# Editing a minibinder against histidinol-phosphate transaminase

The target is histidinol-phosphate transaminase from Actinomycetota, possibly a single domain of it.

Target sequence: MEARVARIAEERGRVAAALRDLPVDSWPSDANFILFRPRDRAADEVWGALLTHSVLIRNCADWDGLRGCLRVTIGTAEENDRFLHALKESL

Starting binder sequence: GLIILRVTGLMEPVTEEEVENDVKRLVEFLAKQRGKSYKYVKAIYDPYEDSFTISIGVPEELVKEIKETAMAFLRRNFGEPENLLN

This is the structural model for those sequences.
């Protein structure tokens, strides 16, 4: 088993755990991304706020069955930390 | 103003519609922050090179900002972007 695959799974788990402490819904994932839905603020507003913090994630709000969802790709530990810090300020 | 970007090294299978809509959302948001509108966004998939070419029409004063942000967005989420115009 490659160390890179284990590291991605470890980071995915760490980001998922951090999301559970925030006012968002999130879904389990075996992929290199996590879907989440802000509970208290419109997804488009959160997405725009993240963008102004230079955190450039995908907006899935118009996808069938994913109204209000955003998608974060799991990156390096540093990228994931930047995402989490910016998200806390954007919710 | 015209921006043409090519994205290679795709991280996952995606459709023209997915790429085009994501880029439209980004470009629309950036233009609105400046009180402007974008003119068009078009994404075309090349199955021989497994790549996308993305054309973006915006007011000239927004070209630099939108190009830089779109390249960063594409690199974060889709693959490796290259600016085809100077």
């Amino acid at each position: 088993m490659e160390a890179r695959v284990a590291r991605i799974a470890e980071e995915r788990g760490r980001v998922a755990a951090a999301l559970r402490d925030l006012p968002v819904d999130s879904w389990p994932s075996d992929a290199n991304f996590i879907l989440f839905r802000p509970r208290d603020r419109a997804a488009d507003e959160v997405w725009g706020a993240l963008l102004t913090h230079s955190v450039l994630i995908r907006n899935c709000a118009d996808w069938d069955g994913l109204r209000g969802c955003l998608r974060v790709t799991i990156g390096t530990a540093e990228e994931n930390d930047r995402f989490l810090h910016a998200l806390k300020e954007s919710l | 103003g015209l921006i043409i970007l090519r994205v290679t090294g795709l991280m996952e299978p995606v459709t023209e519609e997915e790429v085009e809509n994501d880029v439209k959302r980004l470009v629309e948001f950036l233009a609105k922050q400046r009180g402007k509108s974008y003119k068009y966004v078009k994404a075309i998939y090349d199955p021989y090179e497994d790549s996308f070419t993305i054309s973006i029409g915006v007011p000239e004063e927004l070209v630099k900002e939108i190009k830089e942000t779109a390249m960063a967005f594409l690199r974060r989420n889709f693959g490796e972007p290259e600016n085809l115009l100077n």

All structures and binding effects described here are computed, and none has been measured.

## L10P

Putting proline in place of the binder's loop residue L10 leaves predicted binding essentially unchanged. Neither side chain holds a contact with the target. The salt bridge from binder E18 to target R58 drops out of this model, at no apparent cost. The starting design remains the parent, the design on which the next mutant is built.

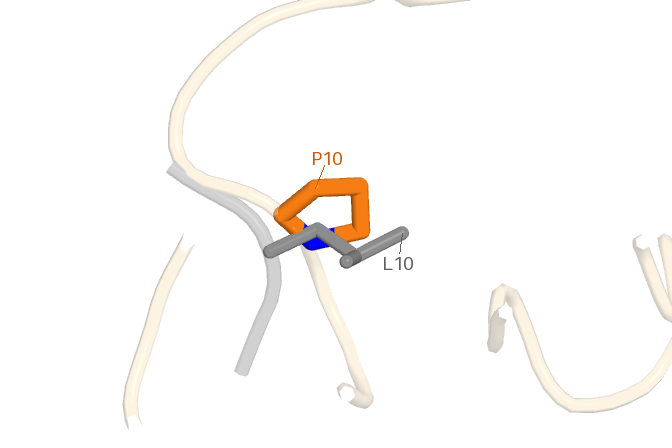
L10P, with the old side chain gray and the new one orange; target residues, blue in close-ups, are too distant to appear here. Here and below, any dashes link polar atoms that lie close in one sampled model; the description keeps to bonds found in a majority of the models.

## T8S

T8S, in the binder's first strand, is predicted to be harmless. Serine keeps the hydroxyl and gives up a methyl group, and neither residue engages the target. With nothing gained, the edit is not kept.

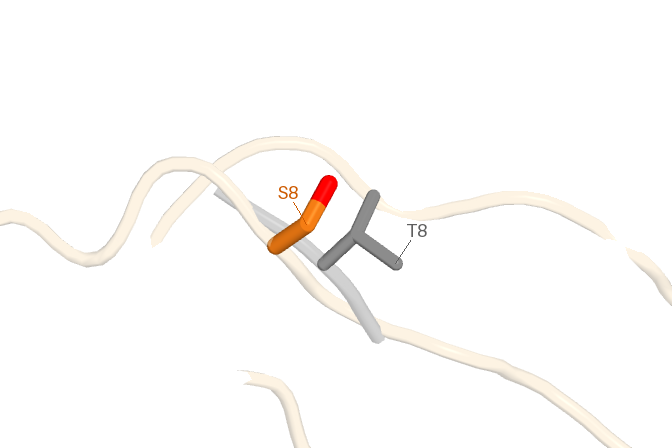
T8S, with no target residue near enough to draw.

## A31V

The A31V mutant ranks about level with the parent and is set aside. Although this position lies in binder helix 1, which supplies much of the interface, neither alanine nor the bulkier valine makes a lasting target contact.

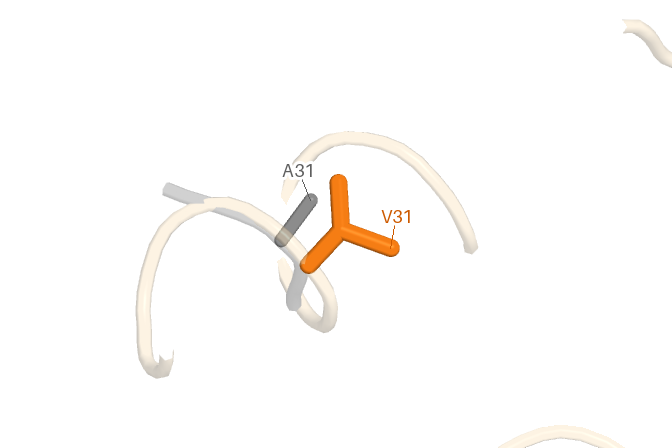
A31V, with no target residue in range.

## T69I

With T69I, in binder helix 2, predicted binding stays about the same. Threonine grazes target L56, and isoleucine grazes both L51 and L56. A hydrophobic side chain suits these leucines, but the contact is probably too glancing to matter. The parent keeps its threonine.

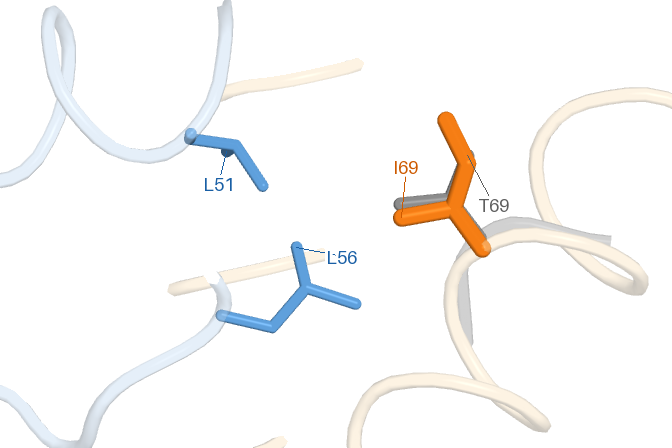
T69I beside target L51 and L56.

## F73L

F73L, a turn further along helix 2, is predicted to impair binding. The parent's phenylalanine rests against target L56, whereas the mutant cannot be placed reliably on the target. Leucine may offer too little surface to replace the ring, though there are no dependable new contacts to check this against. F73 stays.

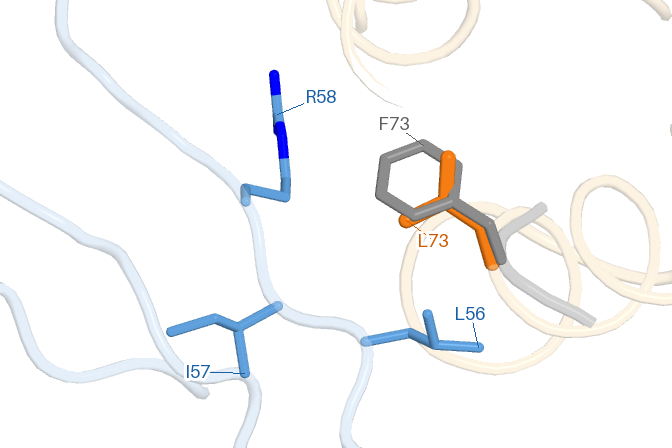
F73L with target L56, I57 and R58.

## R25Y+R76N

The R25Y+R76N mutant ranks worse than the parent and is dropped. In binder helix 1, R25 forms salt bridges with target D44 and D62 and lies against N59. Tyrosine touches D62 and hydrogen-bonds to it, but brings no charge to this acidic patch.

In helix 2, R76 leans on target T73 and hydrogen-bonds to its backbone, while the shorter asparagine only brushes L56 and T73. Lost charge pairing and lost reach are both plausible causes, and this mutant cannot separate them.

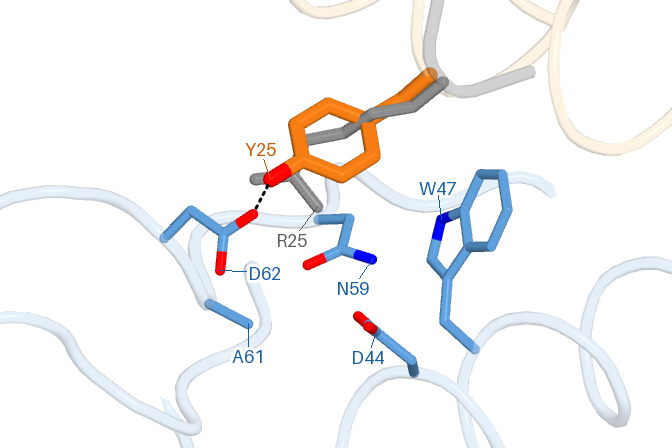
R25Y among target D44, W47, N59 and D62.

## L26R+F78Y

Together, L26R+F78Y are expected to reduce affinity sharply, and neither is kept. In the parent, L26 of helix 1 sits against target L51, and F78 of helix 2 against target R58. The mutant has no trustworthy bound arrangement. Pushing a charge into a hydrophobic contact is a likely problem, but the added tyrosine hydroxyl could also contribute.

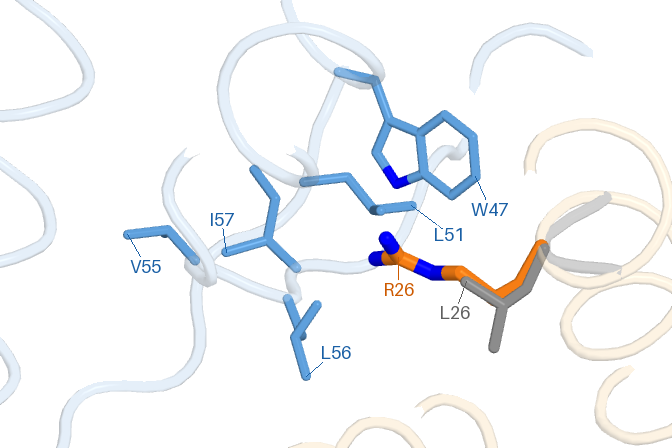
L26R, overlaid on the parent's pose, near target W47, L51 and L56.

## T15S+Q33R+A70V+P81V

With T15S+Q33R+A70V+P81V, predicted binding is improved, and this mutant becomes the parent. In binder helix 1, R33 just reaches target T52, where glutamine had no steady contact. Positions 15 (a loop), 70 (helix 2) and 81 (strand 4) have no persistent target partner before or after.

Elsewhere, binder F73 now also lies against target R58. A small adjustment in how helix 2 sits could account for the gain, but no single edit can take the credit.

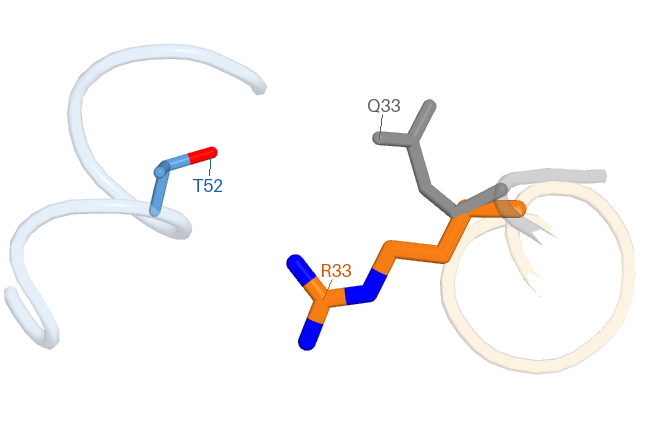
Q33R next to target T52.

## G57E

G57E, in binder strand 3, is predicted to be helpful and is carried into the new parent. Neither residue holds a target contact, so the interface does not explain the result. Glycine is generally a poor strand former, and replacing it may steady the binder's fold.

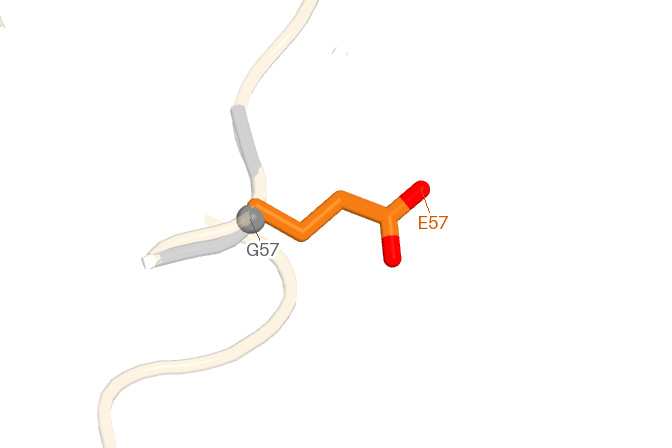
G57E, with no target residue close enough to show.

## T69I+F73L

Combining T69I+F73L in helix 2 gives a mutant that ranks far worse than the parent, so it is discarded. I69 again only skims target L51 and L56. L73 keeps the contact with target L56 but loses the one phenylalanine makes with R58. On the starting design, T69I alone is neutral and F73L alone is unfavorable, which points to loss of the ring as the likelier cause.

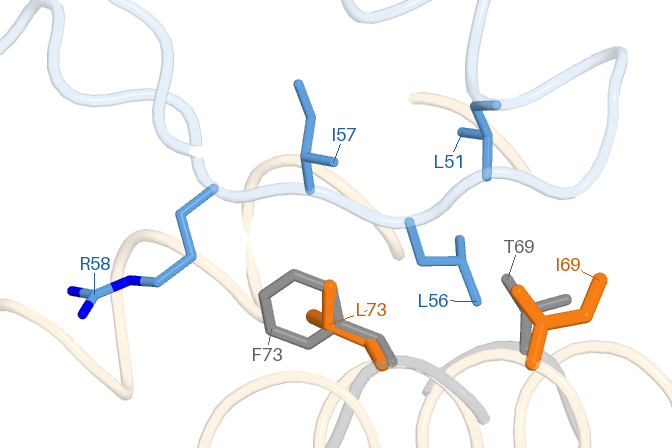
T69I+F73L facing target L51, L56, I57 and R58.

## N77Y

N77Y, in binder helix 2, is predicted to be very harmful. Asparagine hydrogen-bonds to target T73 and to the backbone of L56, while lying against R58. Tyrosine keeps the backbone bond and spreads over target L56, I57, R58 and T73, but loses the hydrogen bond to T73.

Binder F29 also gains contact with target T52, and binder R76 a salt bridge with target E79. The wider contact does not rescue the mutant, which suggests that this spot needs the close polar fit of a small amide. N77 is retained.

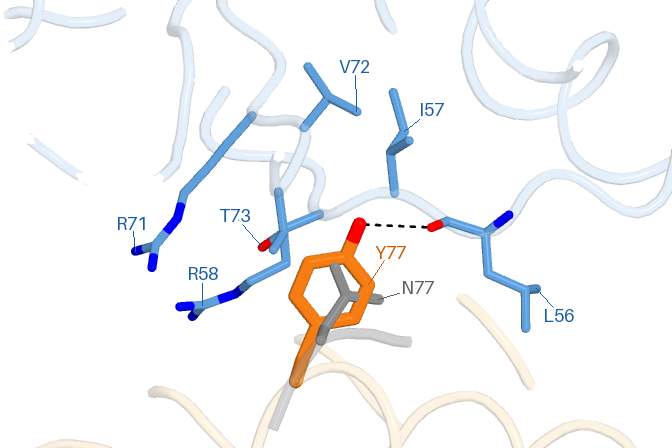
N77Y amid target L56, I57, R58 and T73.

## D22Q

Predicted binding is greatly reduced by D22Q, in binder helix 1. Aspartate forms a salt bridge with target R58. Glutamine still rests against that arginine and adds a hydrogen bond to the backbone of target N59, but it is neutral. The new bond appears to be a poor substitute for the charge pair, and the parent keeps D22.

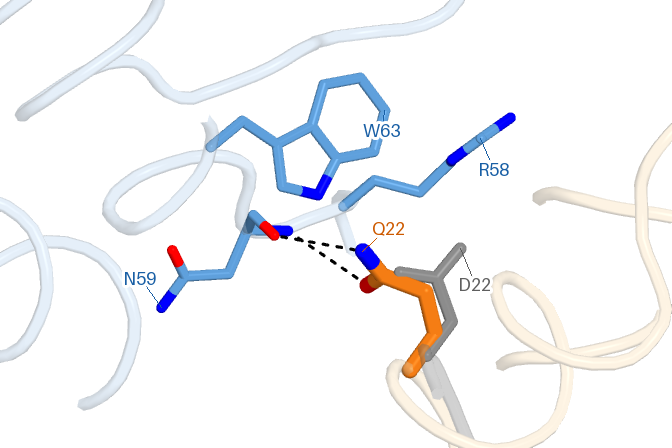
D22Q with target R58, N59 and W63.

## A72V

The A72V mutant ranks worse and is not taken forward. In binder helix 2, alanine scarcely reaches target L56; valine makes fuller contact with it, and so now does binder T69. These gains do not explain the loss, although extra bulk here might disturb how the rest of the helix sits.

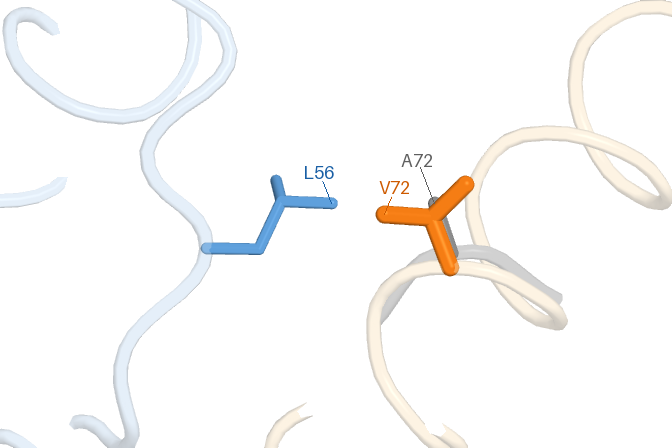
A72V beside target L56.

## R76G+F78A

R76G+F78A is predicted to impair binding severely, and the parent stands. The edits strip helix 2 of the arginine that bonds to the backbone of target T73 and the ring that lies against target R58. No reliable complex emerges for the mutant. Either loss could be responsible, and glycine may also loosen the helix.

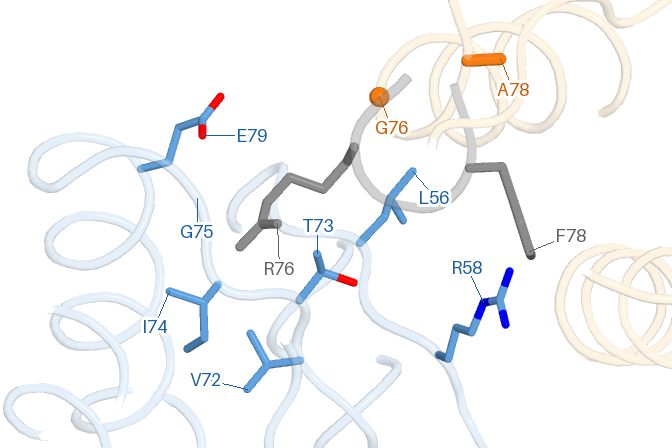
R76G+F78A near target L56, R58, T73 and E79.

## F78Y

On its own, F78Y is expected to reduce affinity. The binder's phenylalanine presses against target R58, and tyrosine exchanges that contact for a hydrogen bond to the same residue. R58 seems better served here by a plain nonpolar ring, so F78 stays. This also suggests that L26R need not bear all the blame for the earlier L26R+F78Y result.

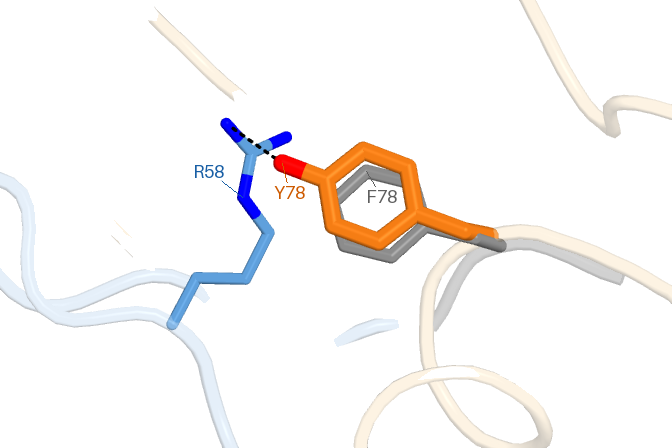
F78Y alongside target R58.

## R76K+N83L

The R76K+N83L mutant ranks better and takes over as the parent. In helix 2, lysine preserves arginine's hydrogen bond to the backbone of target T73, settles against that residue and adds a salt bridge with target E79. Binder position 83, in strand 4, has no stable target contact either way. The lysine offers the more visible explanation, but neither edit is tested alone.

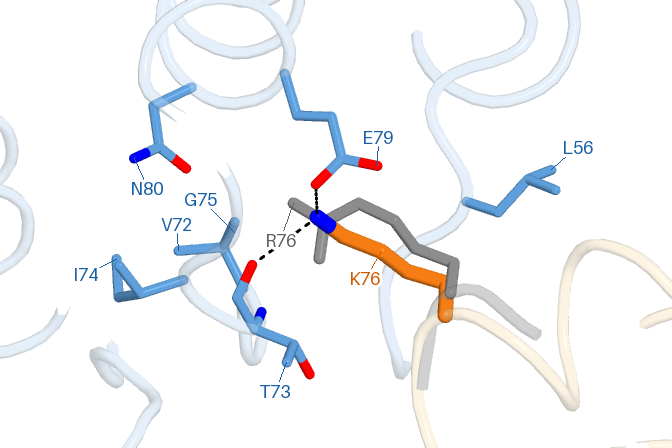
R76K with target L56, T73 and E79 among its neighbors.

## E18V+N77V

For E18V+N77V, predicted binding is much reduced, and both edits are rejected. In binder helix 1, E18 forms a salt bridge with target R58 and lies against W63, whereas valine hardly reaches either.

In helix 2, V77 still touches target R58, but its side chain cannot make asparagine's hydrogen bonds to L56 and T73. Neighboring binder K76 also loses its hold on target T73. Both edits remove polar interactions, so either or both may underlie the drop.

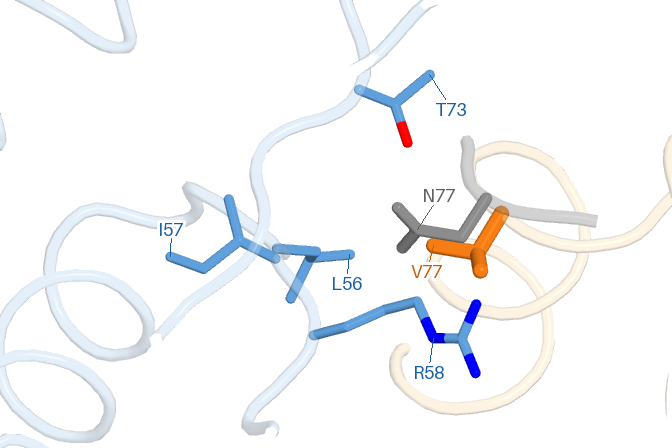
N77V facing target L56, I57, R58 and T73.

## T15S+Q33R+G57E+A70V+R76K+P81V+N83L

The best design overall carries these seven edits. It ranks far better than the start, and its interface is modelled with confidence.

Final binder sequence: GLIILRVTGLMEPVSEEEVENDVKRLVEFLAKRRGKSYKYVKAIYDPYEDSFTISIEVPEELVKEIKETVMAFLRKNFGEVELLLN

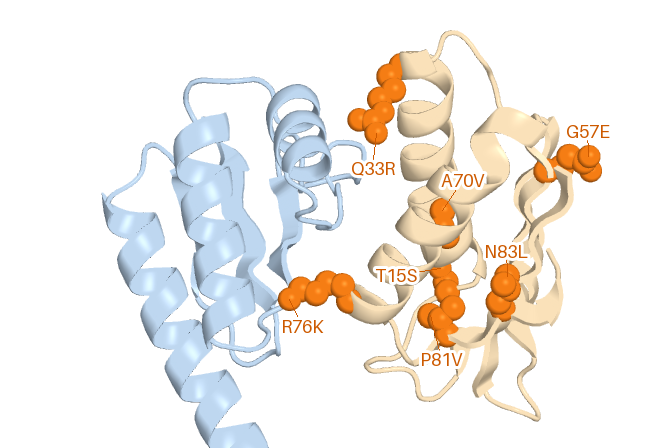
The whole final complex, with the target pale blue, the binder pale orange and the side chains that differ from the start as orange spheres.

## What this target wants from a binder

The predictions favor a binder that surrounds target R58 with acids and aromatic rings. Binder E12, E18 and D22 form salt bridges with it, while F73 and F78 lie against it. Single edits support the charge at 22 and phenylalanine at both 73 and 78. E18 is changed only in a pair, and E12, which also pairs with target R71, is untested.

Along helix 1, the models place hydrophobic L26 and F29 on target W47 and L51, and positively charged R25 by target D62. In helix 2, they favor asparagine at 77 for its hydrogen bonds to target T73 and the L56 backbone. A long basic side chain suits position 76, where lysine reaches both the target's T73 backbone and E79.

The predictions argue against neutralizing the salt bridges, putting charge into the hydrophobic patch, shrinking the rings, adding a hydroxyl at 78, or adding bulk at 72 or 77, even when that creates more contact. They favor preserving this core chemistry while exploring positions outside the interface, where G57E improves predicted binding without a steady target contact.